Mutating an antibody Fv against a Spirosoma WYL domain-containing protein

Our target was a WYL domain-containing protein from Spirosoma: MMENSTLQKSLFFTIESAILDQRVIQINVQGAWRTLEPYQLGLSRQGSRKLTLYGYCRDRACVSRTNSRWQFFEIDQISRIELTTYSFLPHVSYSEQADLLHPVFFWVPTSVKACK

Our starting Fv, with VH and VL each numbered sequentially: VH: EVQLVQSGGGLVKPGGSLRLSCAASGIVENVRDASWVRQAPGKGLEWVSVIGKSGSTNYADSVKGRFTISRDNSKNTLYLQMNSLRAEDTAVYYCARKYFDEDDDIDKFYWGQGTLVTVSS VL: DIQMTQSPSSLSASVGDRVTITCRASQSIGVFRNWYQQKPGKAPKLLIYAMLIVLSGVPSRFSGSGSETEFTLTISSLHPDDFATYYCQQRDGSGRMTFGQGTKVEIK

Modelled complex:
Amino acid sequence: MMENSTLQKSLFFTIESAILDQRVIQINVQGAWRTLEPYQLGLSRQGSRKLTLYGYCRDRACVSRTNSRWQFFEIDQISRIELTTYSFLPHVSYSEQADLLHPVFFWVPTSVKACK
Amino acid sequence: EVQLVQSGGGLVKPGGSLRLSCAASGIVENVRDASWVRQAPGKGLEWVSVIGKSGSTNYADSVKGRFTISRDNSKNTLYLQMNSLRAEDTAVYYCARKYFDEDDDIDKFYWGQGTLVTVSS
Amino acid sequence: DIQMTQSPSSLSASVGDRVTITCRASQSIGVFRNWYQQKPGKAPKLLIYAMLIVLSGVPSRFSGSGSETEFTLTISSLHPDDFATYYCQQRDGSGRMTFGQGTKVEIK
Repeated sequence: MMENSTLQKSLFFTIESAILDQRVIQINVQGAWRTLEPYQLGLSRQGSRKLTLYGYCRDRACVSRTNSRWQFFEIDQISRIELTTYSFLPHVSYSEQADLLHPVFFWVPTSVKACK
Repeated sequence: EVQLVQSGGGLVKPGGSLRLSCAASGIVENVRDASWVRQAPGKGLEWVSVIGKSGSTNYADSVKGRFTISRDNSKNTLYLQMNSLRAEDTAVYYCARKYFDEDDDIDKFYWGQGTLVTVSS
Repeated sequence: DIQMTQSPSSLSASVGDRVTITCRASQSIGVFRNWYQQKPGKAPKLLIYAMLIVLSGVPSRFSGSGSETEFTLTISSLHPDDFATYYCQQRDGSGRMTFGQGTKVEIK
């Protein structure tokens, strides 16, 4: 269950805005900054049911740890967020990860499916 | 602080038309979406229509083809054009809008005061 | 077609009681799961956004929780100001919205 602190609410709404506007964000996790294209915000299916951000990590360091740029970040592990002026278009590989968050509260809109 | 001021309601005969307006007063930034919700006397809430930031629209089946939602961003005003009105469209109509407040980094949610539409011969 | 079933339709409770209102969807495709409070003659007031977020100015006694098809509003200790009608709402992936039929909370 989310704590509803001022930081947690700011993270939630900033991520919502970034997903819906398809804007690149920077987040700080465990003292390290990551540059992300945010795709989904929702609850993890497994275990604790934590509020989780799913996104495409632009940093080269992402590949070295997981061999994938697709990353999950629990919101309670994010200490800072910055909304950038850069935009992105959805990657062709995006839909391959769609079943890992449920419910999904926000997801990137596609031009064909015009879903908020 | 933003306030939503509604106008355009009233009494109309079946088959008639009416245009509802919902003007935002105050400074608004980063508009997300806006919607119309109605409530027949003594009944629950019923969603009518939504318009998203991109201008995409959606409608309840009961009003599709008869009602048109639109928005004028230069006037910060939301509209609902209602055509071919029926007795069952009688309700209080509320507008609701969502804005992302860049100063506070939060969404803010506003409702209009409601406008009564009565469809009666 | 997503059906929203809200339970109970009404309840009688005393100040200080714990109140739980449940909303069930026929399918697990909704993305926005909100709770609203409405008093007679007034516009609805959004209390809980996206199942979990308690809005600013909403007393901490209100909370939201849920799963894929069921979500709940809990009032931990009922206040006189809380006697009202409560509505759940879901917004599906196509942007369509559905309200529950409402729960009237009355003084016992």

All the structures and binding outcomes here came from computational prediction, and none was measured in an assay.

We began with VH R32Y and VL S28G together, and predicted binding deteriorated sharply versus the parent sequence. VH R32, in CDR-H1, had formed a salt bridge with target D21, while VL S28, in CDR-L1, only grazed target H102. The variant could not be placed on the target with confidence. Tyrosine has no positive charge to offer an aspartate, so the lost bridge was the likelier cause, although the mutations were not tested separately.

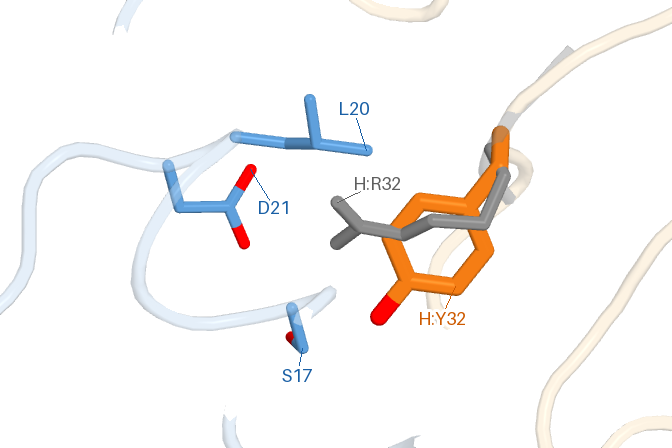
VH R32Y overlaid on the parent pose near target S17, L20 and D21, with the old side chain gray, the new one orange and target residues blue. Each close-up shows one of several predicted models, with close polar atoms joined by dashes; the description keeps to bonds found in a majority of the models.

Predicted affinity after VH F100L stood far below that of the parent sequence. This CDR-H3 phenylalanine had rested against F13, T14 and S17 on a target helix, and with leucine no reliable complex emerged. Leucine is hydrophobic too, so the site may have needed the size and flat face of a ring.

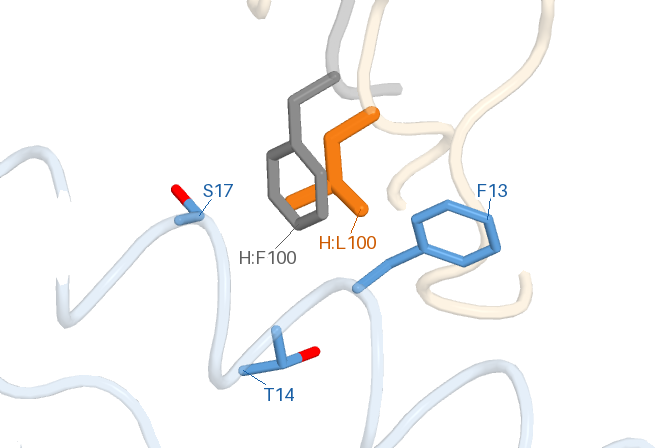
VH F100L beside target F13, T14 and S17.

For VL Y49L, the computed call was much worse. Although a framework residue, VL Y49 had packed against target F12, F13, E16 and F106 and hydrogen bonded to E16. Leucine offers neither a ring for those phenylalanines nor a hydroxyl for the glutamate, which may explain why the binding mode became uncertain.

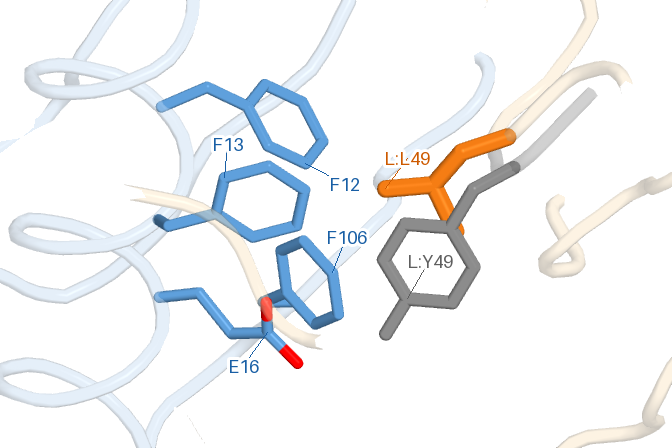
VL Y49L overlaid on the parent pose among target F12, F13, E16 and F106.

With VH F100G, predicted binding fell steeply versus the parent sequence, and no trustworthy pose remained. Glycine removed the whole side chain that had covered target F13, T14 and S17, and probably loosened the loop. Like the leucine result, this suggested that the ring mattered.

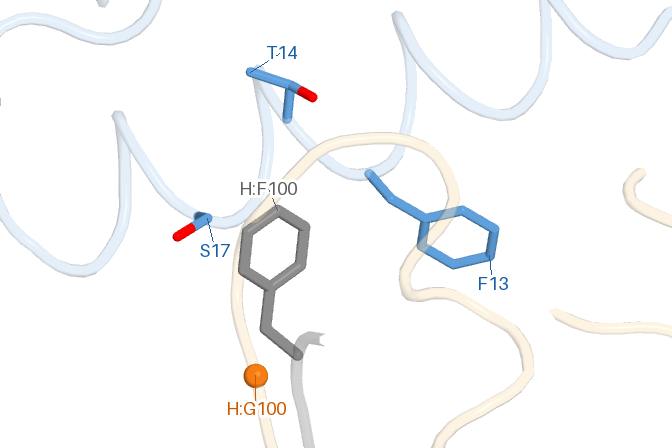
VH F100G overlaid on the parent pose beside target F13, T14 and S17.

Modelled affinity after VH D105G stood about level with the parent's. The aspartate, also in CDR-H3, had packed against target S10. Glycine merely brushed target S10, F13 and T14, while VH E102 picked up a contact with target L83. The aspartate seemed dispensable, but with no clear gain we kept the parent sequence.

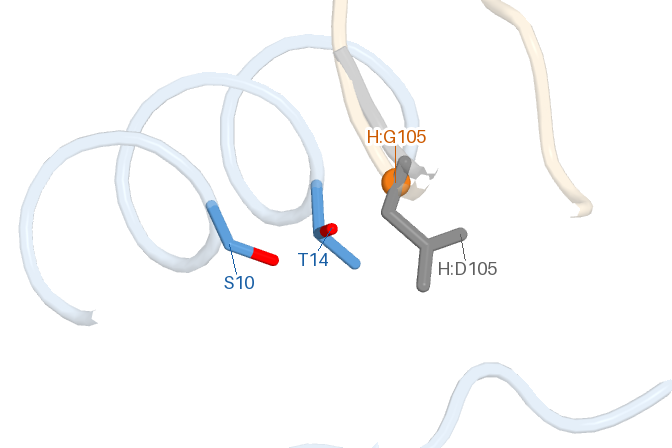
VH D105G beside target S10 and T14.

Next came VL R91D with VL G95L, and the prediction was far worse. These CDR-L3 residues had scarcely reached target K116 and C115, respectively, yet the design had no dependable pose. Such faint contacts did not explain the result. Reversing a charge or replacing a flexible glycine may have disturbed the loop itself.

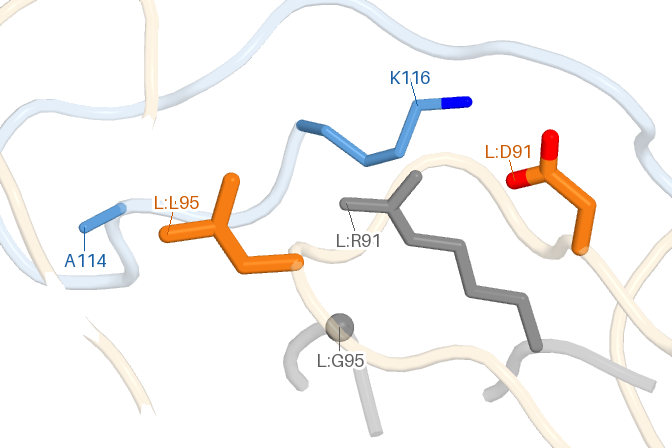
VL R91D and VL G95L overlaid on the parent pose near target A114 and K116.

With VL Y49T and VL L52R, computed binding dropped heavily versus the parent sequence, and the Fv's placement was unresolved. Threonine is too short to stand in for the tyrosine among the target's phenylalanines. VL L52, in CDR-L2, had made a backbone hydrogen bond to target N4, which arginine could in principle retain. Given the earlier VL Y49L result, losing the tyrosine may have been enough.

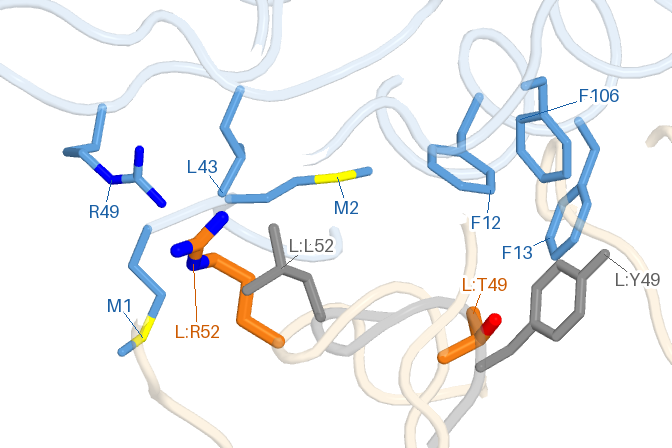
VL Y49T and VL L52R overlaid on the parent pose with target M1, M2, F12, F13, L43, R49 and F106.

Expected affinity after VL R33H and VL R91S stood far below the parent's. VL R33, in CDR-L1, had lain against target P103, and VL R91 had been just within reach of target K116. The variant gave no convincing complex. Both replacements were shorter and largely uncharged, but the sparse contacts could not tell us which mattered.

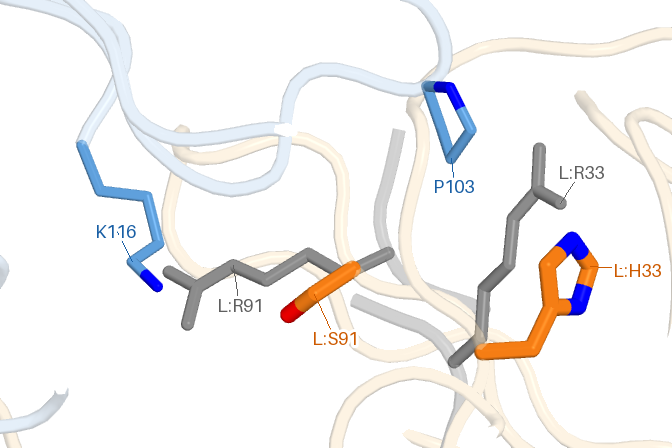
VL R33H and VL R91S overlaid on the parent pose near target P103 and K116.

For VH I106F with VL Y49F, the predicted verdict was much worse, with no pose we could rely on. VH I106, in CDR-H3, had packed against target F13, where a bulkier ring might not fit. VL Y49F kept its ring but gave up the hydroxyl suited to bonding with target E16. Either could have been responsible, so this design did not establish that the hydroxyl was essential.

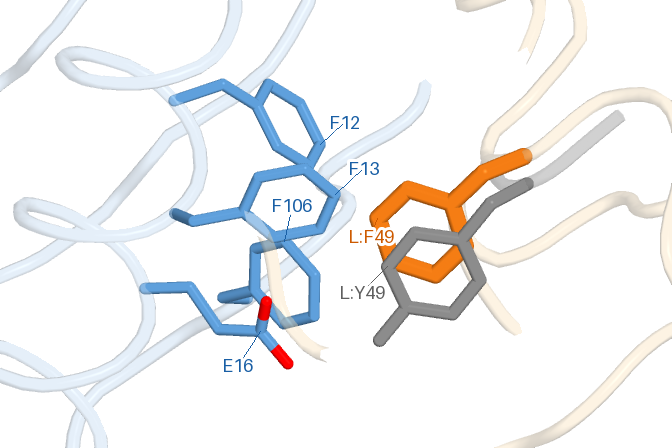
VL Y49F overlaid on the parent pose among target F12, F13, E16 and F106.

With VL F32L and VL G93R, predicted binding improved over the parent sequence. In CDR-L1, leucine kept the phenylalanine's contact with target F106. In CDR-L3, glycine had only skimmed target W107 and C115, whereas arginine packed against W107. VL M51 also gained contacts with target L43 and P103. Arginine's long chain and flat, charged tip suit a tryptophan ring, which may have helped, but the credit belonged to the pair. Both mutations entered the parent sequence.

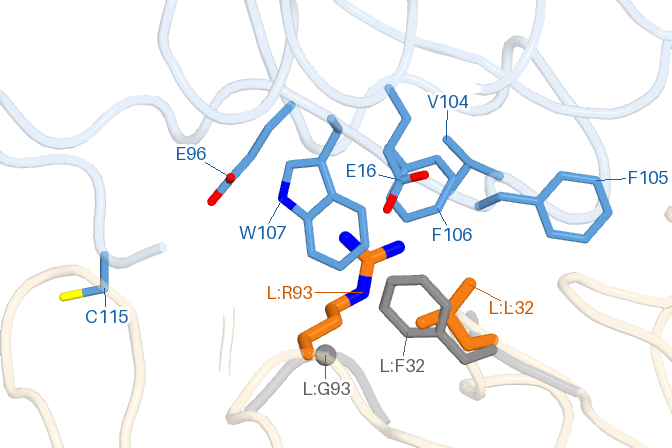
VL F32L and VL G93R with target E16, E96, V104, F105, F106, W107 and C115.

Computed affinity after VL V31S stood above that of this new parent. The CDR-L1 valine had packed against target W107, while serine only lightly touched target V104 and F105, and VL M51 lost its contact with target P103. These changes did not account for the gain, though a smaller, polar residue may have sat more comfortably there. We carried VL V31S forward.

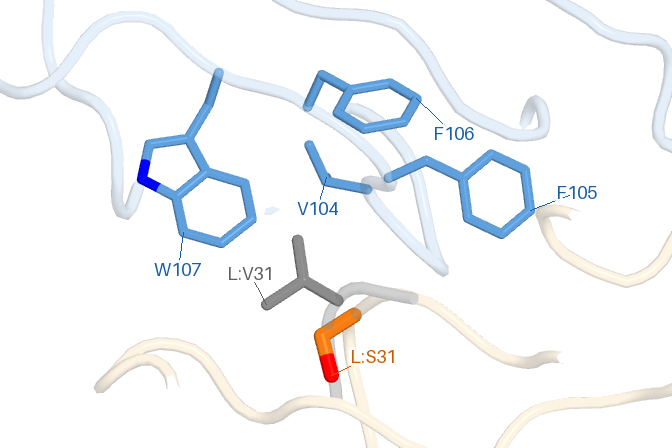
VL V31S beside target V104, F105, F106 and W107.

For VL I53L, the modelled call was essentially no difference. Both isomers packed against target K9, F12 and F13 from CDR-L2, and VL M51 regained target P103. The site apparently accepted either hydrophobic shape, and we retained isoleucine.

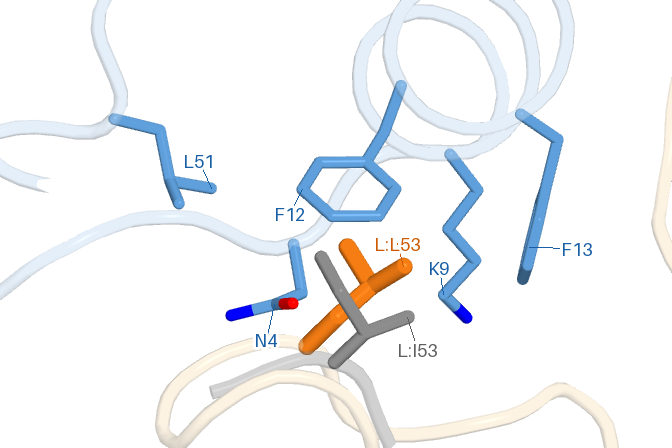
VL I53L among target N4, K9, F12, F13 and L51.

With VL L52G, predicted binding deteriorated versus the parent sequence. The backbone hydrogen bond to target N4 survived, but the leucine's packing against target L43 and L51 disappeared. Added contacts from VL M51 to target P103 and from VL I53 to target M2 did not make up for it. The side chain probably mattered as cover for those two leucines, so it stayed.

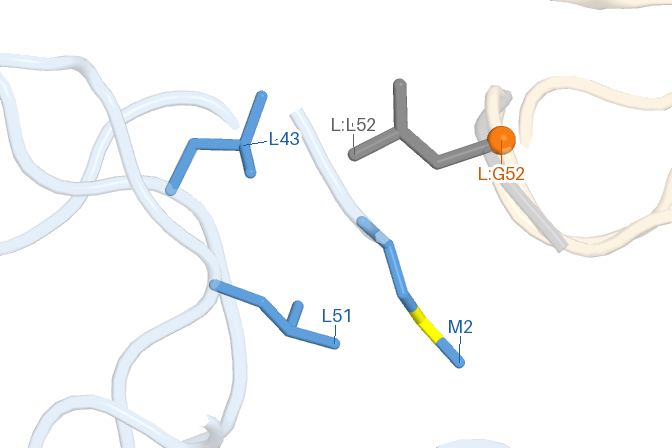
VL L52G near target M2, L43 and L51.

Predicted affinity after VH D107S and VL M51E stood above the parent's. VH D107, in CDR-H3, had packed against target F13 while lying close to the like charge of target E16. Serine kept the packing without that repulsion. In CDR-L2, VL M51 had contacted target F105, and glutamate instead formed a salt bridge with target R49. VL G66 gained a backbone hydrogen bond to that arginine, although the positive VL R33 now lay near it too. Better charge matching plausibly explained the gain, but we could not divide it between the mutations. Both joined the parent sequence.

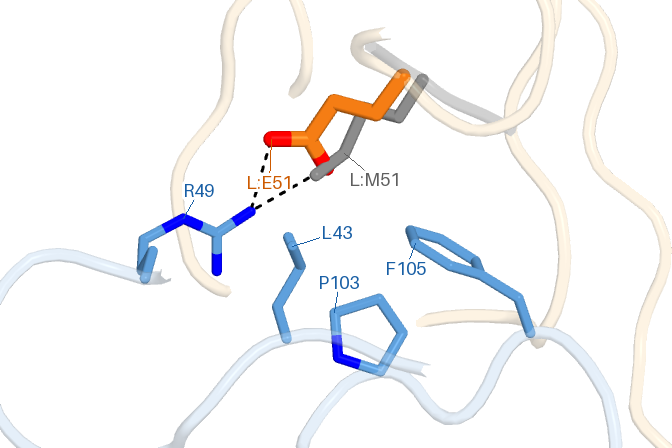
VL M51E with target L43, R49, P103 and F105.

For VH E102S with VH D105S, both in CDR-H3, the computed call was about the same. VH S102 lost the glutamate's salt bridge to target R23 and made no stable target contact. VH S105 traded packing on target S10 for glancing contacts with target K9, S10, F13 and T14. Neither acid seemed critical, and the parent sequence stood.

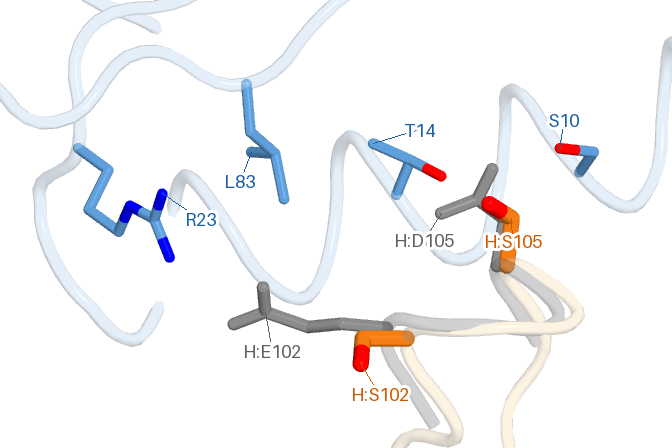
VH E102S and VH D105S near target S10, T14, R23 and L83.

The best design overall therefore carried VH D107S with VL V31S, F32L, M51E and G93R: VH: EVQLVQSGGGLVKPGGSLRLSCAASGIVENVRDASWVRQAPGKGLEWVSVIGKSGSTNYADSVKGRFTISRDNSKNTLYLQMNSLRAEDTAVYYCARKYFDEDDDISKFYWGQGTLVTVSS VL: DIQMTQSPSSLSASVGDRVTITCRASQSIGSLRNWYQQKPGKAPKLLIYAELIVLSGVPSRFSGSGSETEFTLTISSLHPDDFATYYCQQRDRSGRMTFGQGTKVEIK

It was predicted to bind far better than the starting Fv, with a confidently modelled interface in which VL S31 now packed against target W107.

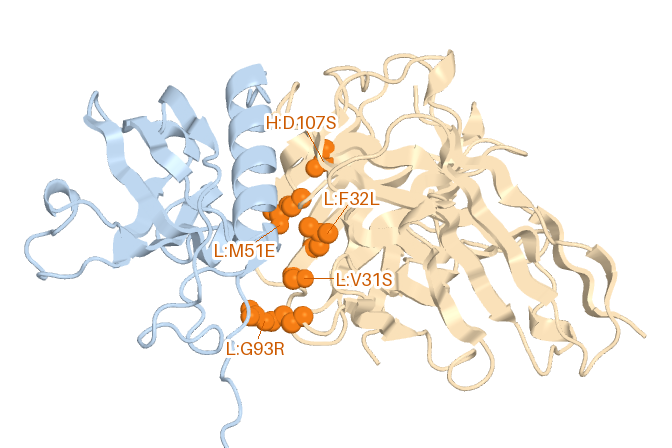
The final complex, with the target pale blue, the binder pale orange and the side chains that differ from the start as orange spheres.

So what did this target want? The predictions favored aromatic cover for its helix around F12 and F13, supplied by VH F100 and VL Y49, with aliphatic support from VH I106 and either isoleucine or leucine at VL 53. They favored leucine at VL 52, beside backbone hydrogen bonds from CDR-L2 to target N4. Along target F105 to W107, they favored a small serine at VL 31 and the pairing of VL L32 with VL R93.

Around that core, the favored design met target charges with their opposites: VH R32 and VH K53 at D21, VH K98 at E16, and VL E51 at R49, with neutral VH S107 replacing an acid near E16. VH K53 and VH K98 were never varied, and the acids at VH 102 and 105 appeared optional. The predictions argued against giving up either key ring or stripping the side chain from VL 52. More tentatively, since these mutations came only in pairs, they argued against replacing VH R32, VL R33 or VL R91.